Side chains and recognition at the surface of a YhcH/YjgK/YiaL protein

The target, a YhcH/YjgK/YiaL family protein from Bacillota, presents strands and loops where nonpolar side chains lie among charged residues and accessible backbone groups. A partner must cover the greasy patches while satisfying the polar groups from which it displaces water. Here that task falls to a 65-residue minibinder. Nothing has been measured: all structures and outcomes are computed predictions.

Target sequence: MIFDSIRNKENYREYETLYTVLCYLEGLHQGELPQPNTVIAENKIFCNPVSFTSKPEEACIYEAHKKYIDLHYIVSGKERIATADVRSLDETVPYDADKDIGFYKGRASGHSLLKPGDFMVCYPSDAHMVAMMEDKPEKIEKVVVKISVQ

Starting binder: QELISERTMRERLIEFVRRYSGLKNAGAFVYAVLGIDDDDDDREVSEEEFREEMEALEDYLRARQ

Predicted starting complex, target first:
Amino acid sequence: MIFDSIRNKENYREYETLYTVLCYLEGLHQGELPQPNTVIAENKIFCNPVSFTSKPEEACIYEAHKKYIDLHYIVSGKERIATADVRSLDETVPYDADKDIGFYKGRASGHSLLKPGDFMVCYPSDAHMVAMMEDKPEKIEKVVVKISVQ
Amino acid sequence: QELISERTMRERLIEFVRRYSGLKNAGAFVYAVLGIDDDDDDREVSEEEFREEMEALEDYLRARQ
């Protein structure tokens, strides 16, 4: 798992795939969201805009993916994301290969508060509980980038 | 004011999740997120409560990719 701000993107120059994504996200105007299913790199990297109202932790569950690395980038609002090694959690919804998603419950290894300009990279081993509020429900706008593991 | 059973609400929420997300295991997802036990299926549920639950699930599904 990587948690950082886009203002630190120069620390990732030698991580070519991540650096490509961060340069794309930096190129967005303030408050701008990409169009649905935007291709950043053919057959490797795409992204979607996501908008929702944040929820209490009790209303959220962990998810993990096997085919893609997630990058969560906050445009507006603040989102709490909890993370844990997927092997430390209990599977509650079987993995769906067509949707590339499984769901889990258990204890977090850590929580991060993502603010506008912050990003989190979740590898297949990083189960993540998303959509959590800081203090009260808040409208969140973010970009979710999918990076193929192949 | 129309009322439905909790069982009926749960069945409709599962069908909504299945159609909206395409998840094979939509029932397991609804139970995991809502923590609903199906032992109290006869409880009456108002149209307002059903709408609130559906909106919360839809909003949570939008958070997901």
């Amino acid at each position: 798992m990587i948690f950082d701000s886009i203002r630190n993107k120069e620390n990732y120059r030698e991580y070519e795939t991540l650096y490509t994504v961060l340069c794309y996200l930096e190129g967005l105007h303030q408050g701008e969201l990409p169009q649905p299913n935007t291709v950043i790199a053919e057959n490797k990297i795409f992204c979607n805009p996501v908008s929702f109202t944040s929820k209490p932790e009790e209303a959220c569950i962990y998810e993990a993916h096997k085919k893609y690395i997630d990058l969560h980038y906050i445009v507006s609002g603040k989102e709490r994301i909890a993370t844990a090694d997927v092997r430390s959690l209990d599977e509650t919804v079987p993995y769906d290969a067509d949707k590339d998603i499984g769901f889990y419950k258990g204890r977090a290894s850590g929580h991060s508060l993502l603010k506008p300009g912050d990003f989190m990279v979740c590898y297949p081993s990083d189960a993540h509980m998303v959509a959590m509020m800081e203090d009260k429900p808040e409208k969140i706008e973010k970009v979710v980038v999918k990076i193929s593991v192949q | 004011q129309e009322l439905i059973s909790e069982r009926t609400m749960r069945e409709r929420l599962i069908e909504f999740v299945r159609r909206y997300s395409g998840l094979k295991n939509a029932g397991a997802f609804v139970y995991a997120v809502l923590g609903i036990d199906d032992d109290d299926d006869d409880r009456e549920v108002s149209e307002e409560e059903f709408r609130e639950e559906m909106e919360a699930l839809e909003d949570y599904l939008r958070a997901r990719q």

The binder approaches mainly through its second and third helices and neighbouring loops. Each variant is compared with the template, the best design up to that point.

In the first variant, L23V+R62P, the binder changes a loop leucine resting on target K99 and F103, and a third-helix arginine hydrogen-bonded to the backbone of target S51. Assuming it acquires both substitutions, the predicted complex is far less stable. No reliable pose emerges. Proline may disrupt the helix and valine may fall short of its partners, but their effects cannot be separated.

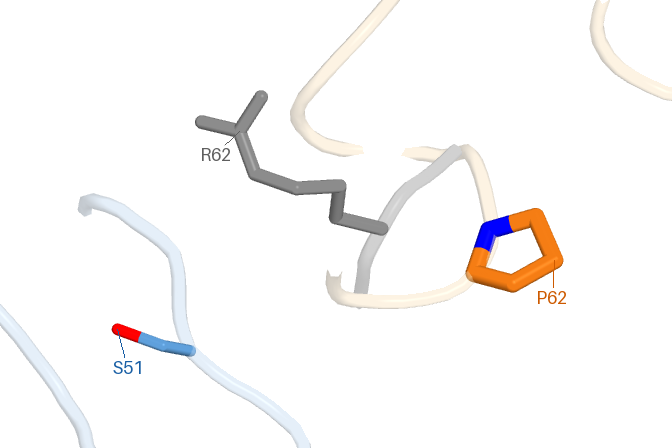
R62P overlaid on the template pose near target S51, with the old side chain gray, the new one orange and target residues blue. These views use one predicted model apiece and draw its polar contacts as dashes; the description keeps to bonds found in a majority of the models.

N25H+A32S alters binder N25, a loop residue against target P94, and A32 in the second helix, which touches target I61 and makes a backbone hydrogen bond to K105. This variant seems, in the model, to bind more strongly, and it becomes the template. H25 stays on P94, while S32 keeps the backbone bond and trades the I61 contact for a hydrogen bond to target T92. Binder Y60 now packs on I61. The new hydroxyl plausibly helps, though histidine may contribute too.

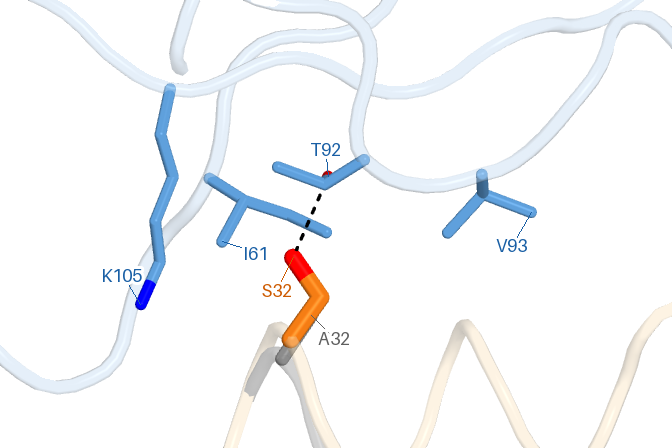
A32S among target I61, T92, V93 and K105.

A28S+V33G+D59E replaces binder A28 and V33, second-helix residues on target V93 and I61 respectively, and third-helix D59, which engages target F52, the T53 backbone and K55. Swapped into the template, these changes severely impair predicted binding. The binder finds no dependable position. Lost nonpolar surface, a helix loosened by glycine and a displaced carboxylate are all possible causes.

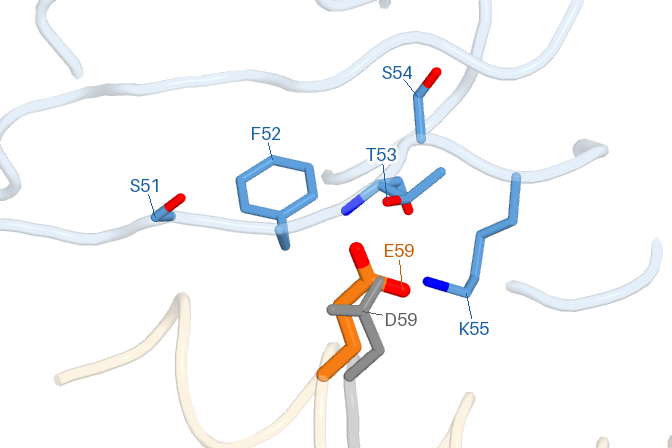
D59E overlaid on the template pose beside target F52, T53 and K55.

H25M+D59Q exchanges the binder's histidine on target P94 and its aspartate at the T53 backbone. With both in place, the complex is expected to be much less stable. Its geometry is uncertain. Glutamine is longer than aspartate and uncharged, so it may suit the site beside target K55 poorly, but methionine could also be responsible.

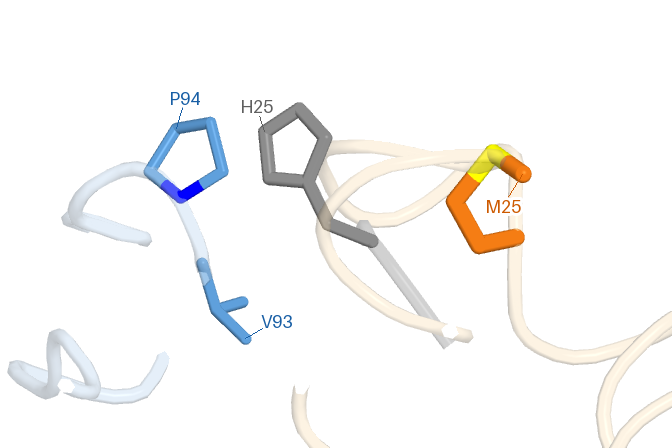
H25M overlaid on the template pose near target V93 and P94.

A28K puts a long, charged side chain where the binder's alanine meets target V93. The variant appears to bind far more weakly in the prediction. Without a trustworthy pose, the cause is unclear, although lysine is evidently hard to accommodate in this particular template.

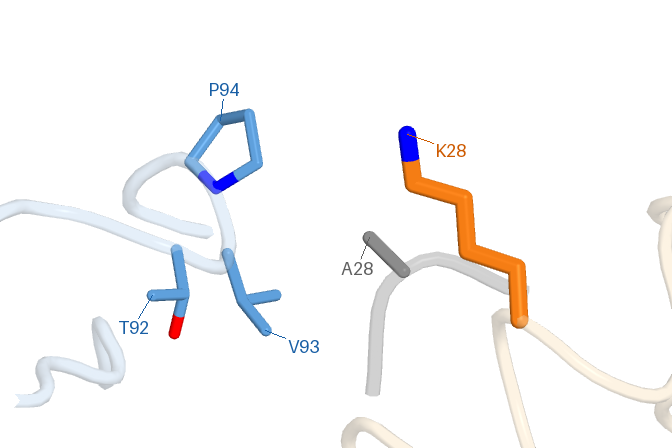
A28K overlaid on the template pose near target T92, V93 and P94.

S46L changes a binder strand residue with no regular target contact. Introduced into the template, it sharply reduces modelled binding. No convincing complex forms, and the contacts offer no explanation; an effect on the binder's own fold is possible.

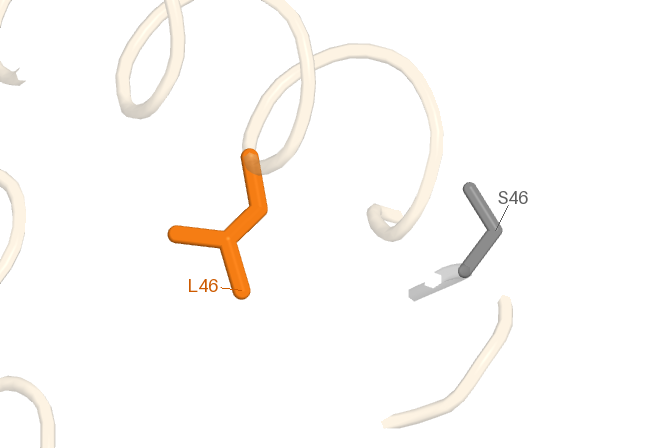
S46L overlaid on the template pose, with no target residue close enough to show.

V33L lengthens the binder side chain lying on target I61. Given this substitution, the predicted complex is about as stable as before, and the template stays. Leucine reaches target C60 as well as I61, but binder F29 loses its hold on I61. Gain and loss may cancel.

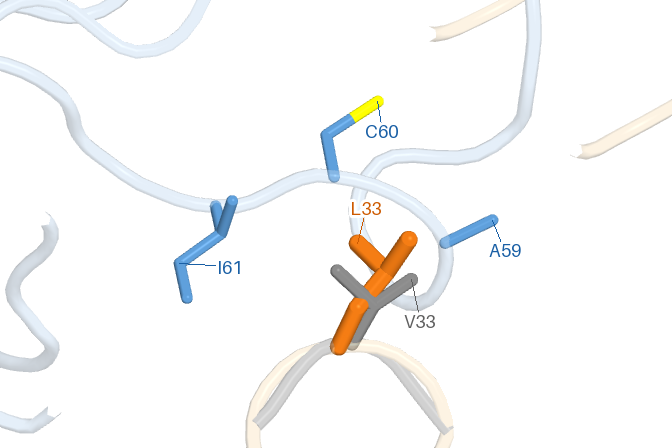
V33L beside target A59, C60 and I61.

V33D places a carboxylate at the same binder position, against target I61. The modelled variant seems to bind much less strongly. It has no settled pose. Since valine and leucine are both accepted, the likely cost is removing water from a charge beside a hydrocarbon surface.

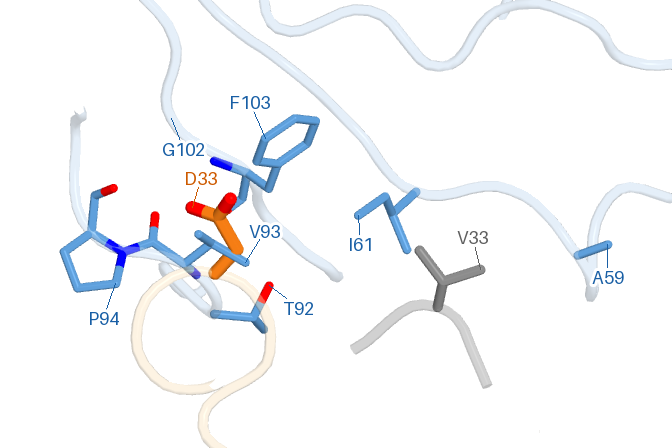
V33D overlaid on the template pose, with target A59, I61 and F103 among the residues shown.

A28L enlarges the binder's alanine on target V93 without adding charge. Placed in the template, it weakens predicted binding. Leucine still touches V93, but binder F29 leaves target I61, and D59 loses its bond to the target T53 backbone. The branched side chain may shift the whole binder.

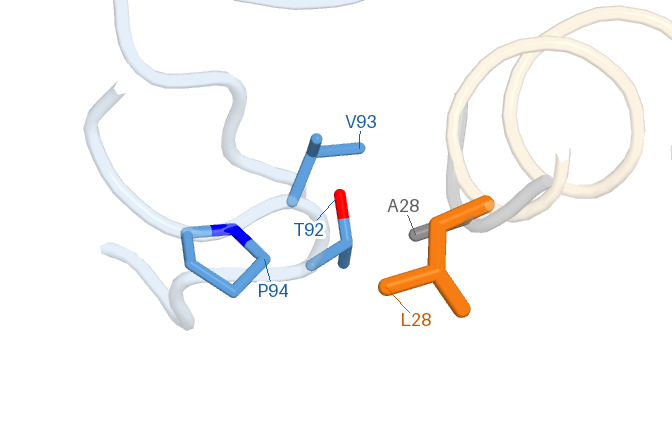
A28L beside target T92, V93 and P94.

R62N shortens the binder's third-helix arginine, which in this template only grazes target V50 and S51. Once the binder carries it, the computed complex is more stable, and this variant becomes the template. Asparagine makes equally faint contact, so the interface does not explain the gain.

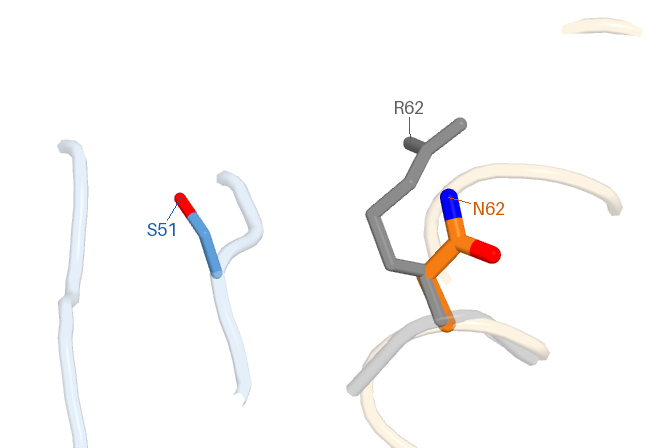
R62N near target S51.

A28K+M54R combines lysine at the binder position facing target V93 with replacement of a third-helix methionine that has no lasting target contact. This variant appears to bind far less strongly in the model. K28 touches V93 and R54 remains uninvolved, while binder D59 loses its bond to target T53 and Y60 leaves target K55 and A131. The third helix seems to be unseated, by either substitution or both.

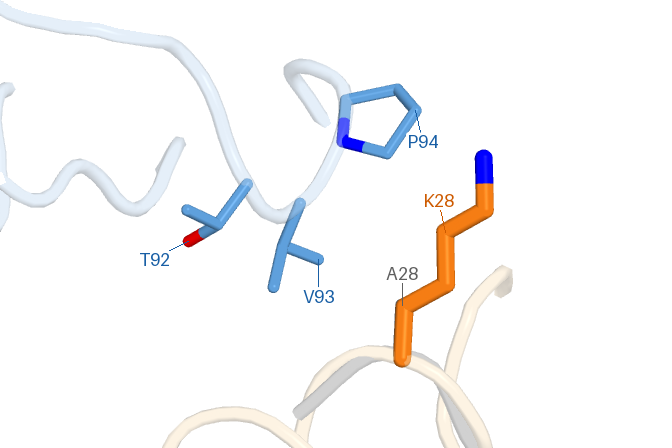
A28K, from the A28K+M54R variant, beside target T92, V93 and P94.

S21T+Y60F alters binder S21, whose first-helix backbone bonds to target K99, and Y60, which lies against target K55, C60 and A131 and hydrogen-bonds to the I61 backbone. Swapped in together, they greatly impair computed binding. No reliable arrangement remains. Phenylalanine lacks the hydroxyl needed for that bond, a plausible cause, though threonine's branching could also disturb the first helix.

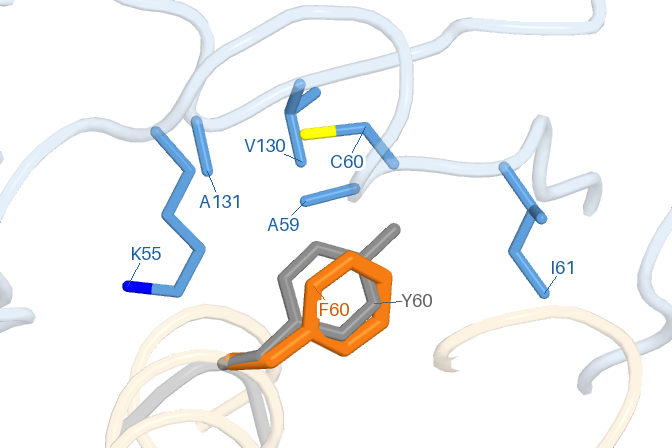
Y60F overlaid on the template pose among target K55, C60, I61 and A131.

E53R reverses a charge on the binder's third helix, at a position without persistent target contact. Assuming this change, the predicted complex is less stable. Arginine gains no partner, while binder D59 loses target F52 and T53, and Y60 loses target A131. Altered electrostatics may reposition the helix.

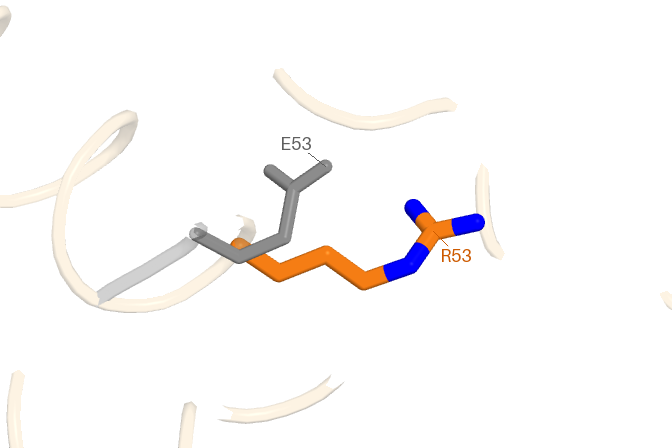
E53R, with no target residue close enough to show.

G27A adds a methyl group in the binder's second helix, where glycine makes no steady contact with the target. The variant seems, by prediction, to bind far more weakly. Its placement is unresolved. The contacts give no reason, but glycine may permit a backbone shape or tight internal packing that alanine cannot.

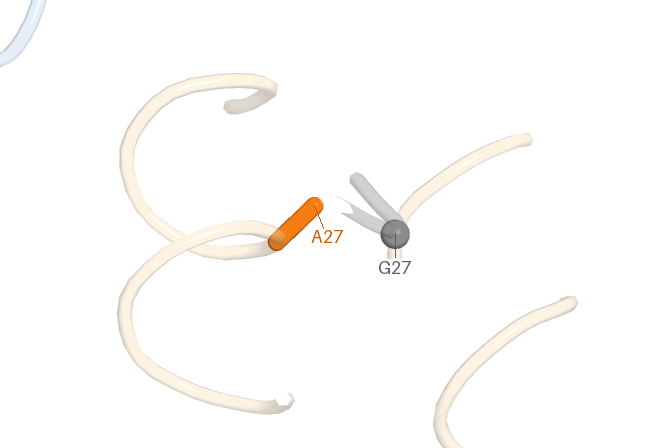
G27A overlaid on the template pose, with no target residue close enough to show.

H25R+F29Y replaces the binder's histidine on target P94 and its second-helix phenylalanine on target I61 and F103. Brought into the template, the pair causes a large fall in expected binding. No credible pose is found. The added hydroxyl may lack a partner in this nonpolar patch, or arginine may fit poorly on proline.

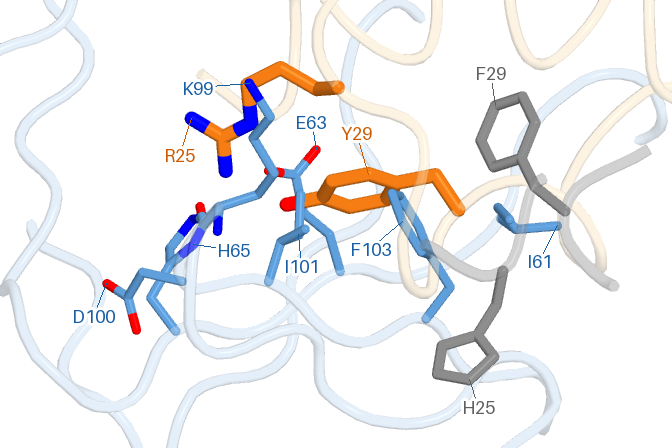
F29Y and H25R overlaid on the template pose, with target I61, E63, I101 and F103 among the residues shown.

L13F+R19E+H25Y changes two first-helix binder residues that make no regular target contact, together with the histidine on target P94. With all three, the modelled complex is much less stable. The binder's position is again doubtful. Crowding within its fold, the charge reversal or the larger ring could each be responsible.

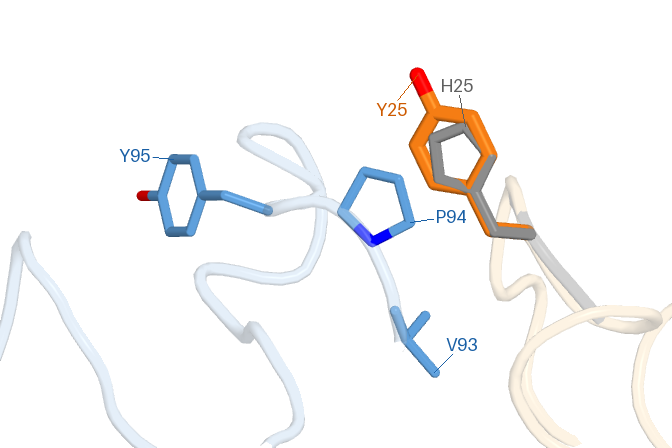
H25Y near target V93, P94 and Y95.

A28K+V33L+R64I alters binder A28 on target V93, V33 on target I61, and R64, a loop residue now resting on target I101 and F103. This variant appears to bind more strongly in the prediction, and it becomes the template. K28 spans target V93 and P94, L33 covers C60 and I61, and I64 lies against E63 and F103. Isoleucine plausibly suits the aromatic surface, while lysine's methylene chain can cover valine and proline. Yet on an earlier template A28K alone was strongly unfavorable and V33L neutral, so their value probably depends on context, and no single substitution can take the credit.

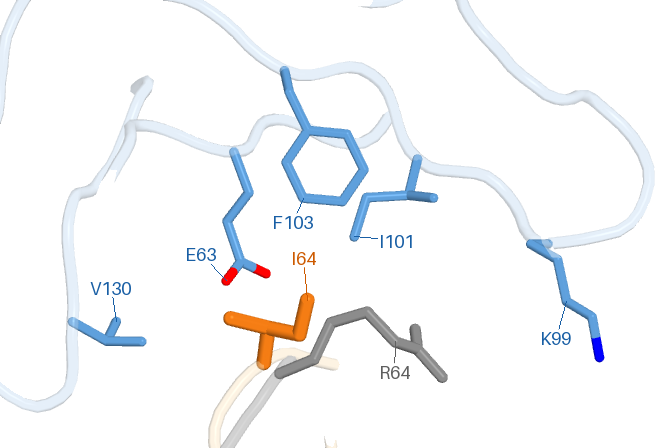
R64I among target E63, K99, I101, F103 and V130.

That variant is the best overall, carrying N25H+A28K+A32S+V33L+R62N+R64I. It has a confidently modelled interface and is predicted to bind far better than the starting design.

Final binder: QELISERTMRERLIEFVRRYSGLKHAGKFVYSLLGIDDDDDDREVSEEEFREEMEALEDYLNAIQ

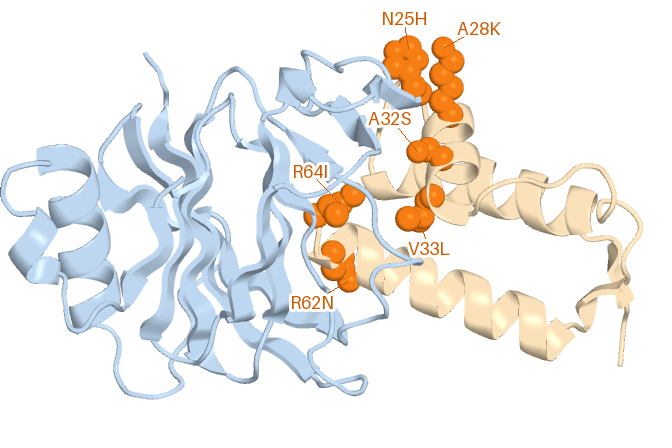
The final complex, with the target pale blue, the binder pale orange and side chains that differ from the start as orange spheres.

The predictions favor nonpolar coverage of target I61 and F103, supplied by binder L23, F29, valine or leucine at 33, and I64. Around that patch they favor specific polar partners: binder S32 for target T92, D59 for the T53 backbone, and Y60 for the I61 backbone. Binder S21, K24 and Q65 add backbone bonds, and H25 covers target P94. Most of these preferences are inferred from contacts and combined substitutions.

At binder position 28, alanine is accepted throughout the earlier templates, whereas lysine is favored only alongside L33 and I64. Asparagine is preferred to arginine at 62. The predictions discourage a negative charge at 33, leucine at 28 and, less certainly, proline in the third helix. They also favor keeping binder G27, S46 and E53, where substitution lowers modelled binding even though these residues make no steady contact with the target.